# Fitting a minibinder to a streptococcal DUF1033 protein

The surface our binder covers mixes exposed aromatic and aliphatic side chains with acidic residues and a pair of positive charges. It belongs to a DUF1033 domain-containing protein from Streptococcus, and our sequence may represent just one domain.

The target: MTYQVIKMYGDFEPWWFLEDWKNDITAIREFQSYEDGLAYYQEEWQSLQEQFPKVNSKSNLMSAFWRTDDKRWCEECDEDLQQYHSLLMLGNWQELPEDLQDLNFDHRNAEGVHPTCSIKQHNTLS

The starting binder, 65 residues in four helices: PEEELRELARYLREIEATRQEAQRAVRYLRENGFSEEDLYAFARAFADAFGMAPYTAKKILGLVQ

This is the structural model for those sequences.
Amino acid sequence: MTYQVIKMYGDFEPWWFLEDWKNDITAIREFQSYEDGLAYYQEEWQSLQEQFPKVNSKSNLMSAFWRTDDKRWCEECDEDLQQYHSLLMLGNWQELPEDLQDLNFDHRNAEGVHPTCSIKQHNTLS
Amino acid sequence: PEEELRELARYLREIEATRQEAQRAVRYLRENGFSEEDLYAFARAFADAFGMAPYTAKKILGLVQ
């Protein structure tokens, strides 16, 4: 299995996989081992966390980083669209199998100053 | 019906729904007699719940090309 660690920049977080999602790719590194790919992912993840105040990072090794003021005016939709710097790791260009997840990357501060969304809903979800 | 749509959008946010799960919710609404106007209202509720532009939500939900 060959692993891809991918950087993206565009209108969407990396996990939606819309039809033309590869158009947002800005860089690709390939690795022959999971361990080498994960080490690179971790290094890039830490670098992005230091650069951006907002993050939504998932254990399946997909993360989105952003600044709330980094928006693109979309003439065709007459709206400002949030831009995301994203990082993801794939195996043979597919989502990693469940046994290759890493809970250390399960991290989110997108809801920072919105306590009612993050606190109450998390505690009542059972 | 607007409150039901907001509750569904909030639920999808809570479970961190995939694109497929979100589009399944749109199918559910169509199958249960919700109009196209209702689906666009759902897209706004989805956008609000996920903190995204309405256009972005419509793309994810498969309501625009």

Every structure and change in binding here is a computational prediction, not an experimental observation.

At the outset, the binder's Arg19, Phe50 and Ile60 gather around the target's Trp16. Its fourth helix lies against the target's Phe12, Cys77, Glu79 and Leu81, while its Glu16 pairs with the target's Lys58. Each variant is made from, and compared with, the best design so far, which we call the working design.

## 1. E16L

We begin with the binder's Glu16, the loop residue that forms a salt bridge with the target's Lys58. With leucine there, predicted binding is much weaker, so we keep the starting design. Leucine lies against the target's Lys58 and Arg108, and the binder shifts, its Ile60 leaving the target's Phe12. The likely problem is that a hydrocarbon side chain cannot balance those positive charges.

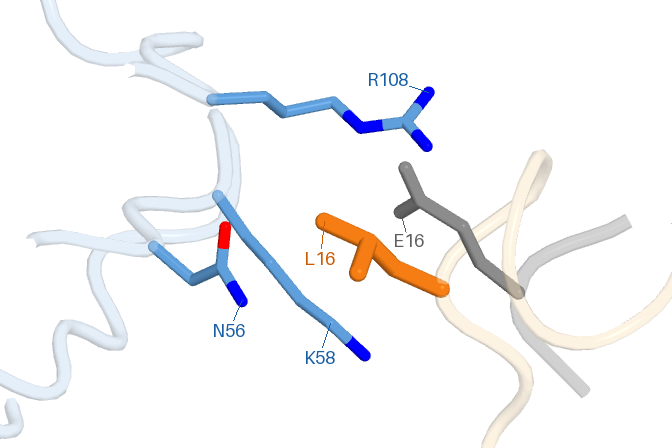
E16L beside Asn56, Lys58 and Arg108, with the old side chain gray, the new one orange and target residues blue. Dashes in these pictures mark polar contacts in a single prediction; the text follows the consensus of the predictions, so the two can differ.

## 2. E14H and F46V

The binder's Glu14, in helix 1, has no steady partner, and its Phe46, in helix 3, only grazes the target's Trp16. Mutating both leaves predicted affinity about level, and neither mutation is kept. Neither new residue holds a contact. The binder's Ile60 again leaves the target's Phe12, suggesting that this contact is dispensable.

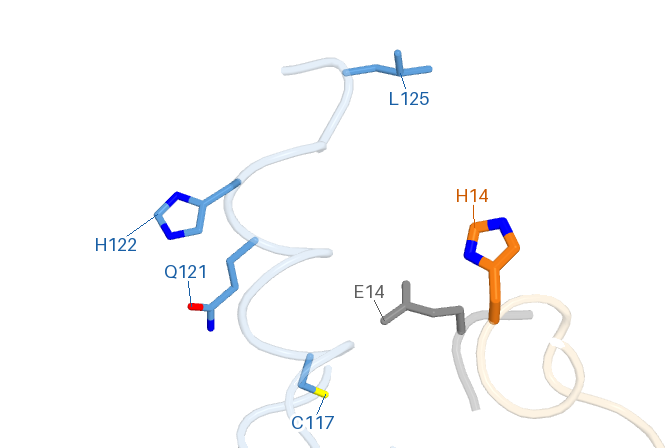
E14H with the target's Cys117, Gln121, His122 and Leu125.

## 3. V64I

Val64 sits in the binder's tail, without a lasting target contact. The isoleucine variant is superior by the score and becomes the working design. Isoleucine makes no steady contact either, so the interface does not explain the gain.

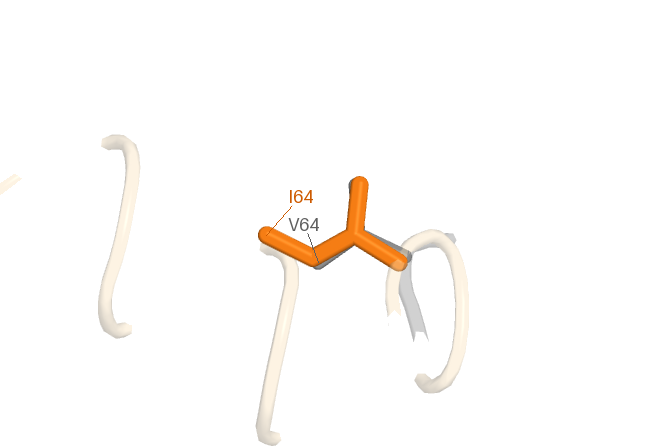
V64I, with no target residue near enough to draw.

## 4. A53Y

Just before helix 4, the binder's Ala53 brushes the target's Glu79, Asp80 and Leu81. Put tyrosine here, and predicted affinity falls sharply; alanine stays.

The tyrosine rests against all three residues and hydrogen-bonds to the Asp80 backbone. Nearby, the binder's Tyr55 gains the target's Cys74, while its Pro54 loses the target's Glu79. Perhaps the ring crowds a tight junction, or shields acidic groups from water. Extra contacts need not improve a design.

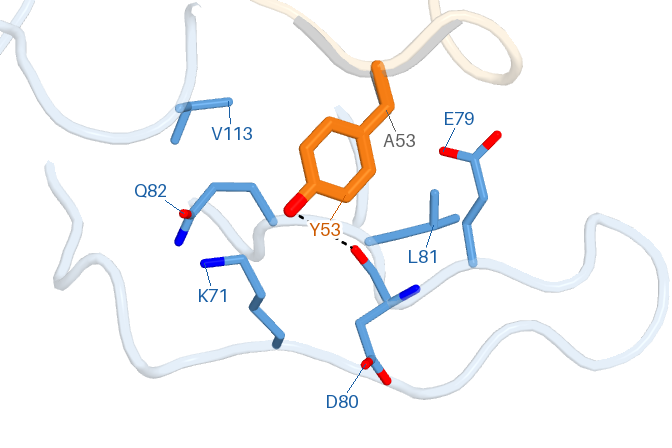
A53Y near the target's Glu79, Asp80 and Leu81, with the old binder laid onto the new pose.

## 5. F50M and I60F

Both binder residues press on the target's Trp16: Phe50 from helix 3, and Ile60 from helix 4, where it also meets the target's Phe12. The modelled interaction gets weaker, and we drop the pair.

Met50 hardly reaches Trp16, while Phe60 contacts the target's Trp16 and Leu18. The binder moves, gaining contacts that include a salt bridge from its Arg19 to the target's Glu19. But Arg19 lets go of Trp16, and the binder's Glu16 loses the target's Lys58. Reshaping the tryptophan's surroundings probably costs more than it returns, though we cannot separate the two mutations.

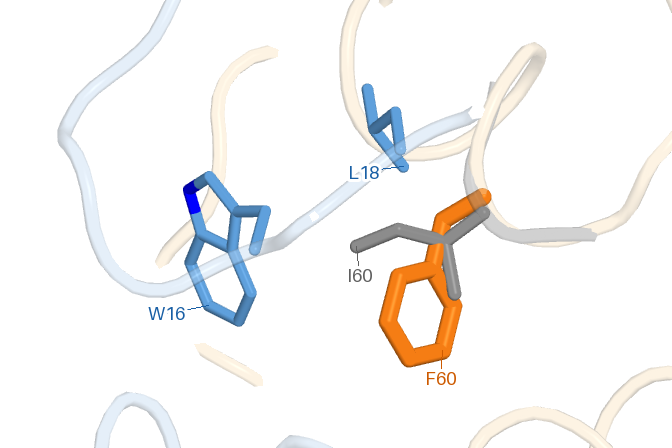
I60F with the target's Trp16 and Leu18, the old binder laid onto the new pose.

## 6. Y55K and I60W

In helix 4, the binder's Tyr55 lies on the target's Cys77 and Leu81 and makes a backbone hydrogen bond to Glu79. The binder's Ile60 touches the target's Phe12 and Trp16. This variant is expected to be a much weaker binder and is set aside. Its placement is too uncertain to read contacts from. Lysine may be a poor substitute for the ring, tryptophan may be too bulky, or both.

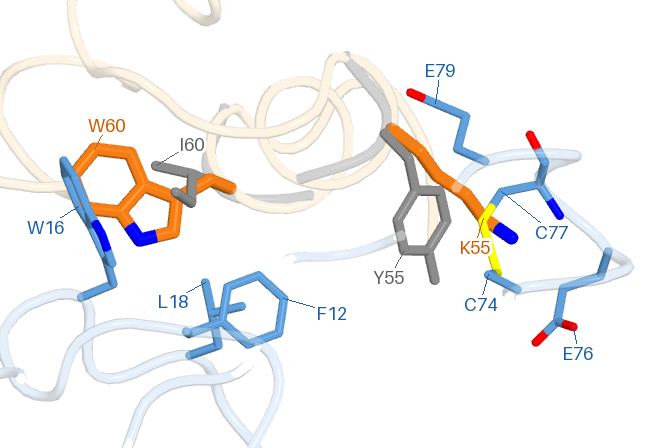
Y55K and I60W laid onto the earlier pose, near the target's Phe12, Trp16, Cys77 and Glu79.

## 7. M52L and K59T

The binder's Met52, in a loop, lightly touches the target's Trp16, and its Lys59, in helix 4, leans on the target's Phe12. Predicted binding is far weaker, so both mutations go. No reliable binding geometry emerges. Threonine lacks lysine's reach and is less comfortable in a helix, but the leucine could also be responsible.

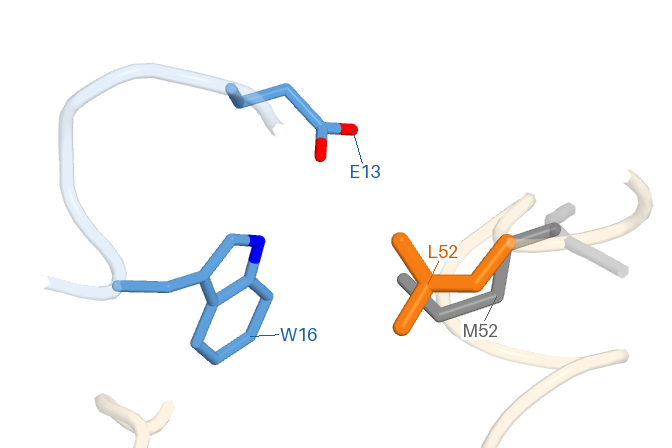
M52L laid onto the earlier pose, beside the target's Glu13 and Trp16.

## 8. P1N and P54Y

Pro1, at the binder's tip, has no steady contact, while its Pro54 starts helix 4 against the target's Glu79. The modelled interaction is essentially unchanged, and we retain both prolines. Asn1 finds no partner, and Tyr54 makes a backbone hydrogen bond to Glu79. Replacing proline frees a backbone NH, which may allow that bond, but it brings no net gain here.

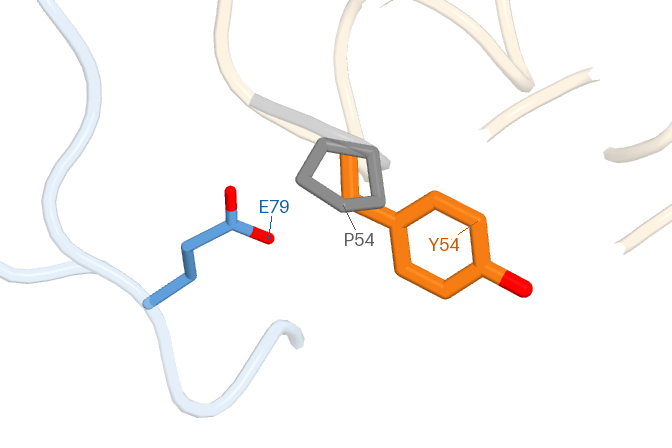
P54Y next to the target's Glu79.

## 9. T18V and K59F

The binder's loop residue Thr18 skims the target's Trp16, and its Lys59 rests on the target's Phe12. With both made more hydrophobic, predicted affinity falls steeply, and the working design stands. The model cannot place this binder confidently. Both poorly placed variants that remove Lys59 suggest it matters, but each carries a second mutation.

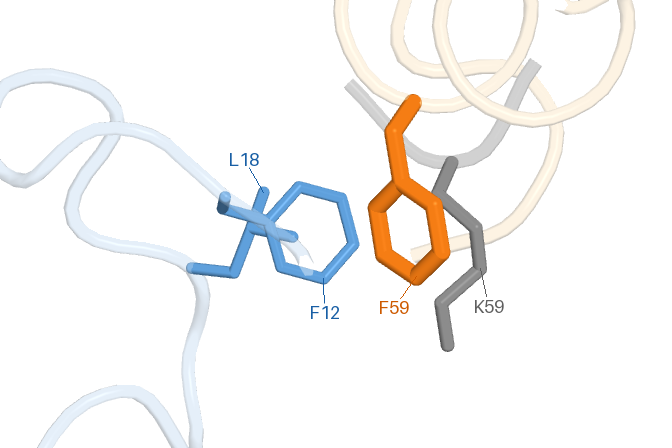
K59F laid onto the earlier pose, with the target's Phe12 and Leu18.

## 10. A17L and Y55K

Ala17, in the same binder loop, is in slight contact with the target's Trp16; the binder's Tyr55 meets the target's Cys77, Glu79 and Leu81. The variant is far inferior by the score and is discarded. Again there is no dependable pose. Y55K is the mutation shared with variant 6, which casts suspicion on it, although leucine might also crowd the tryptophan.

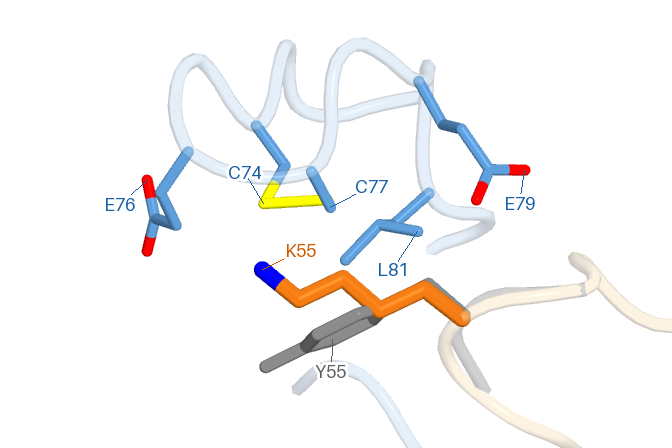
Y55K laid onto the earlier pose, among the target's Cys74, Glu76, Cys77, Glu79 and Leu81.

## 11. P54V and T56I

Early in helix 4, the binder's Pro54 touches the target's Glu79, and its Thr56 touches the target's Phe12. Predicted binding is stronger, and both mutations join V64I in the working design.

Val54 makes a backbone hydrogen bond to Glu79, while Ile56 lightly meets the target's Asp11, Phe12 and Leu81. The binder resettles: its Lys59 and Ile60 leave Phe12, and Ile60 reaches the target's Leu18. Since Tyr54 made such a bond without benefit, the gain may involve the more hydrophobic residue at 56 or the new seating. Neither mutation is tested alone.

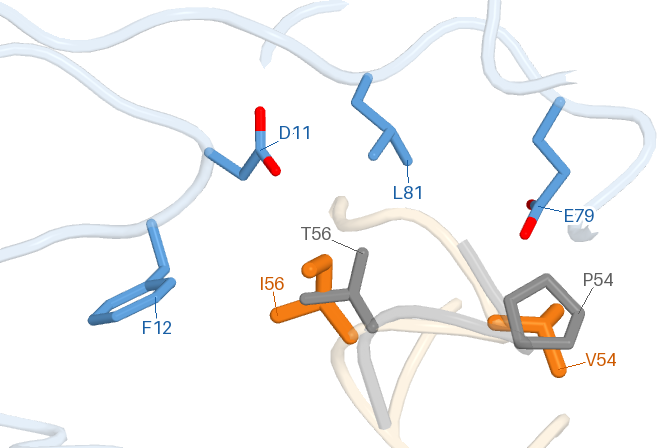
P54V and T56I with the target's Asp11, Phe12, Glu79 and Leu81.

## 12. Y11F and E16G

The binder's Tyr11, in helix 1, has no steady target contact. Its Glu16, in the current pose, forms a salt bridge with the target's Arg108. Predicted affinity falls, and we keep neither mutation.

Phe11 has no partner either, and Gly16 only brushes the target's Lys58. The binder shifts, settling its Ile56 onto the target's Phe12. As with E16L, losing the negative charge is a plausible cause, though glycine's flexibility or Y11F could contribute.

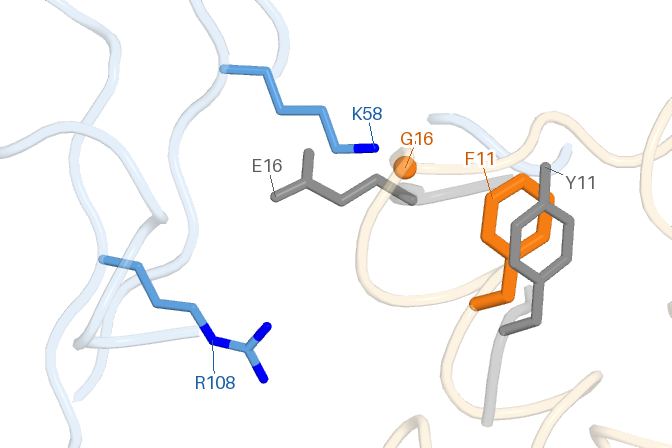
Y11F and E16G, with the target's Lys58 and Arg108.

## 13. I15R

The binder's Ile15, in helix 1, makes no lasting contact with the target. With arginine, predicted binding stays about the same, so isoleucine remains. The pose moves, but arginine finds no partner, which may explain why such different chemistry is tolerated.

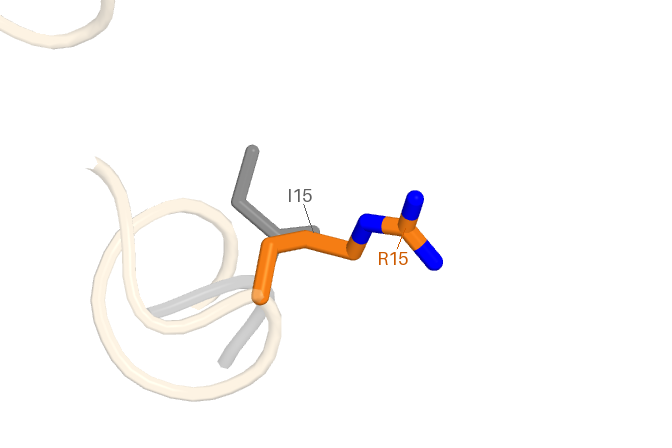
I15R, with no target residue close enough to show.

## 14. E16D and M52V

The binder's Glu16 pairs with the target's Arg108, and its Met52 now lies against the target's Trp16. The modelled interaction gets stronger, and we carry both mutations forward.

Asp16 forms salt bridges with both Lys58 and Arg108 of the target. Val52 leaves Trp16 and just reaches the target's Glu13. As the binder adjusts, its Phe46 settles on Trp16 and its Ile56 on the target's Asp11 and Phe12, while its Ile60 leaves the target's Leu18. The shorter acid may sit better between the two positive charges, but the repacking could matter too, so the credit belongs to the pair.

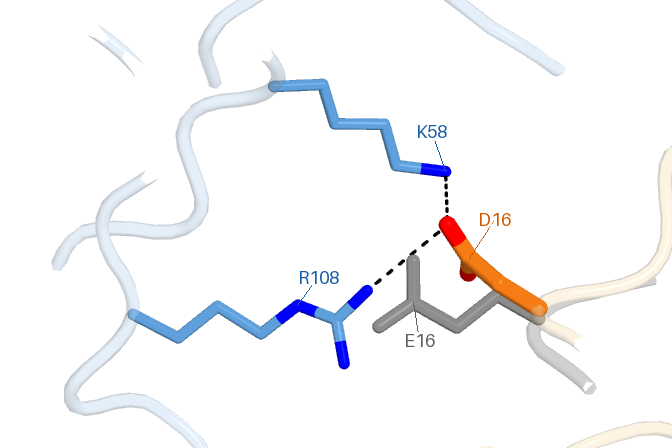
E16D with the target's Lys58 and Arg108.

## 15. Y55K and I56K

These helix 4 neighbours span the target's surface, Tyr55 meeting its Cys77, Glu79 and Leu81, and Ile56 its Asp11 and Phe12. With two lysines, we expect a far weaker binder, and the working design holds. No trustworthy pose is found. Although the target has acidic residues nearby, positive charge apparently cannot replace the nonpolar packing of this pair.

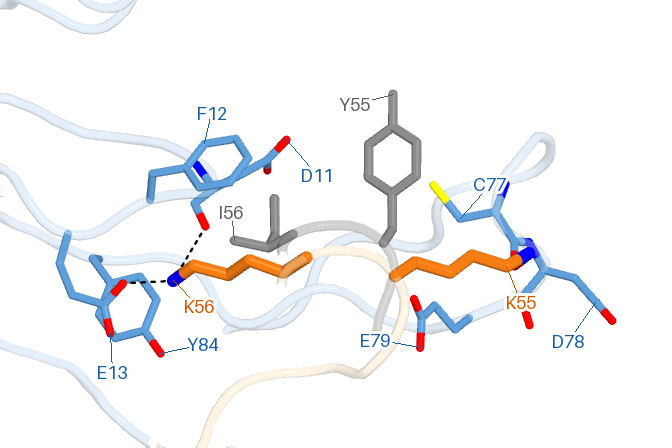
Y55K and I56K laid onto the earlier pose, near the target's Asp11, Phe12, Cys77 and Glu79.

## 16. V54I

The binder's Val54 makes a backbone hydrogen bond to the target's Glu79. Isoleucine leaves predicted affinity much as it was, so we keep valine. The bond persists, as we might expect for a contact that does not depend on an extra side-chain carbon.

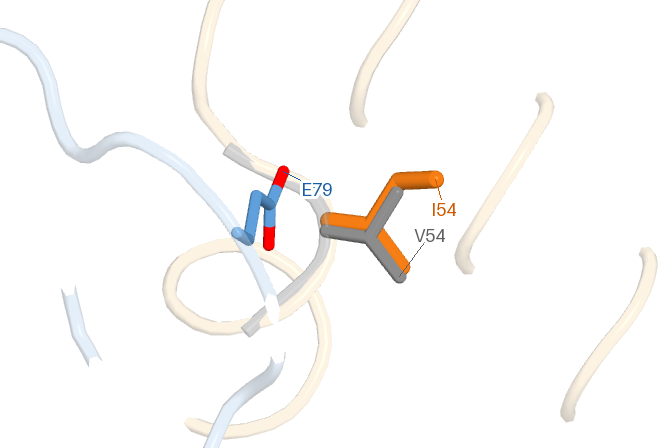
V54I beside the target's Glu79.

## What the predictions favor

The best design overall is variant 14, carrying E16D, M52V, P54V, T56I and V64I. Its predicted binding is far stronger than the starting design's, and its interface is modelled with confidence.

Its sequence: PEEELRELARYLREIDATRQEAQRAVRYLRENGFSEEDLYAFARAFADAFGVAVYIAKKILGLIQ

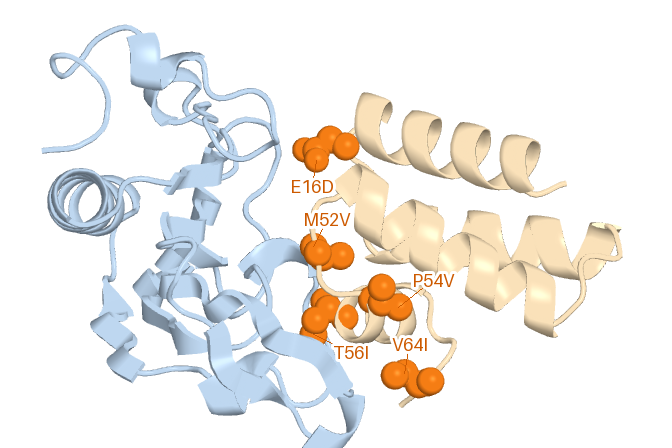
The final complex, with the target pale blue, the binder pale orange and the side chains that differ from the start as orange spheres.

The predictions favor an acid at binder position 16, facing the target's Lys58 and Arg108; aspartate reaches both. They also favor enclosing the target's Trp16 with the binder's Phe46, Phe50 and Ile60, while the binder's Arg19 lies against it and hydrogen-bonds to its backbone.

Along helix 4, the favored arrangement puts Tyr55 on the target's Cys77 and Leu81, Ile56 on its Asp11 and Phe12, and Lys59 on its Leu18. Binder positions 54 and 55 make backbone hydrogen bonds to the target's Glu79, and 54 accepts several side chains. Ile64 is favored too, for reasons the contacts do not reveal.

The clearest things to avoid, each a large predicted loss on its own, are leucine in place of the binder's acid at 16 and tyrosine in place of its small Ala53. Lysine at 55, aromatic rings at 60 and replacements for Lys59 also accompany weaker predicted binding, though always alongside another mutation.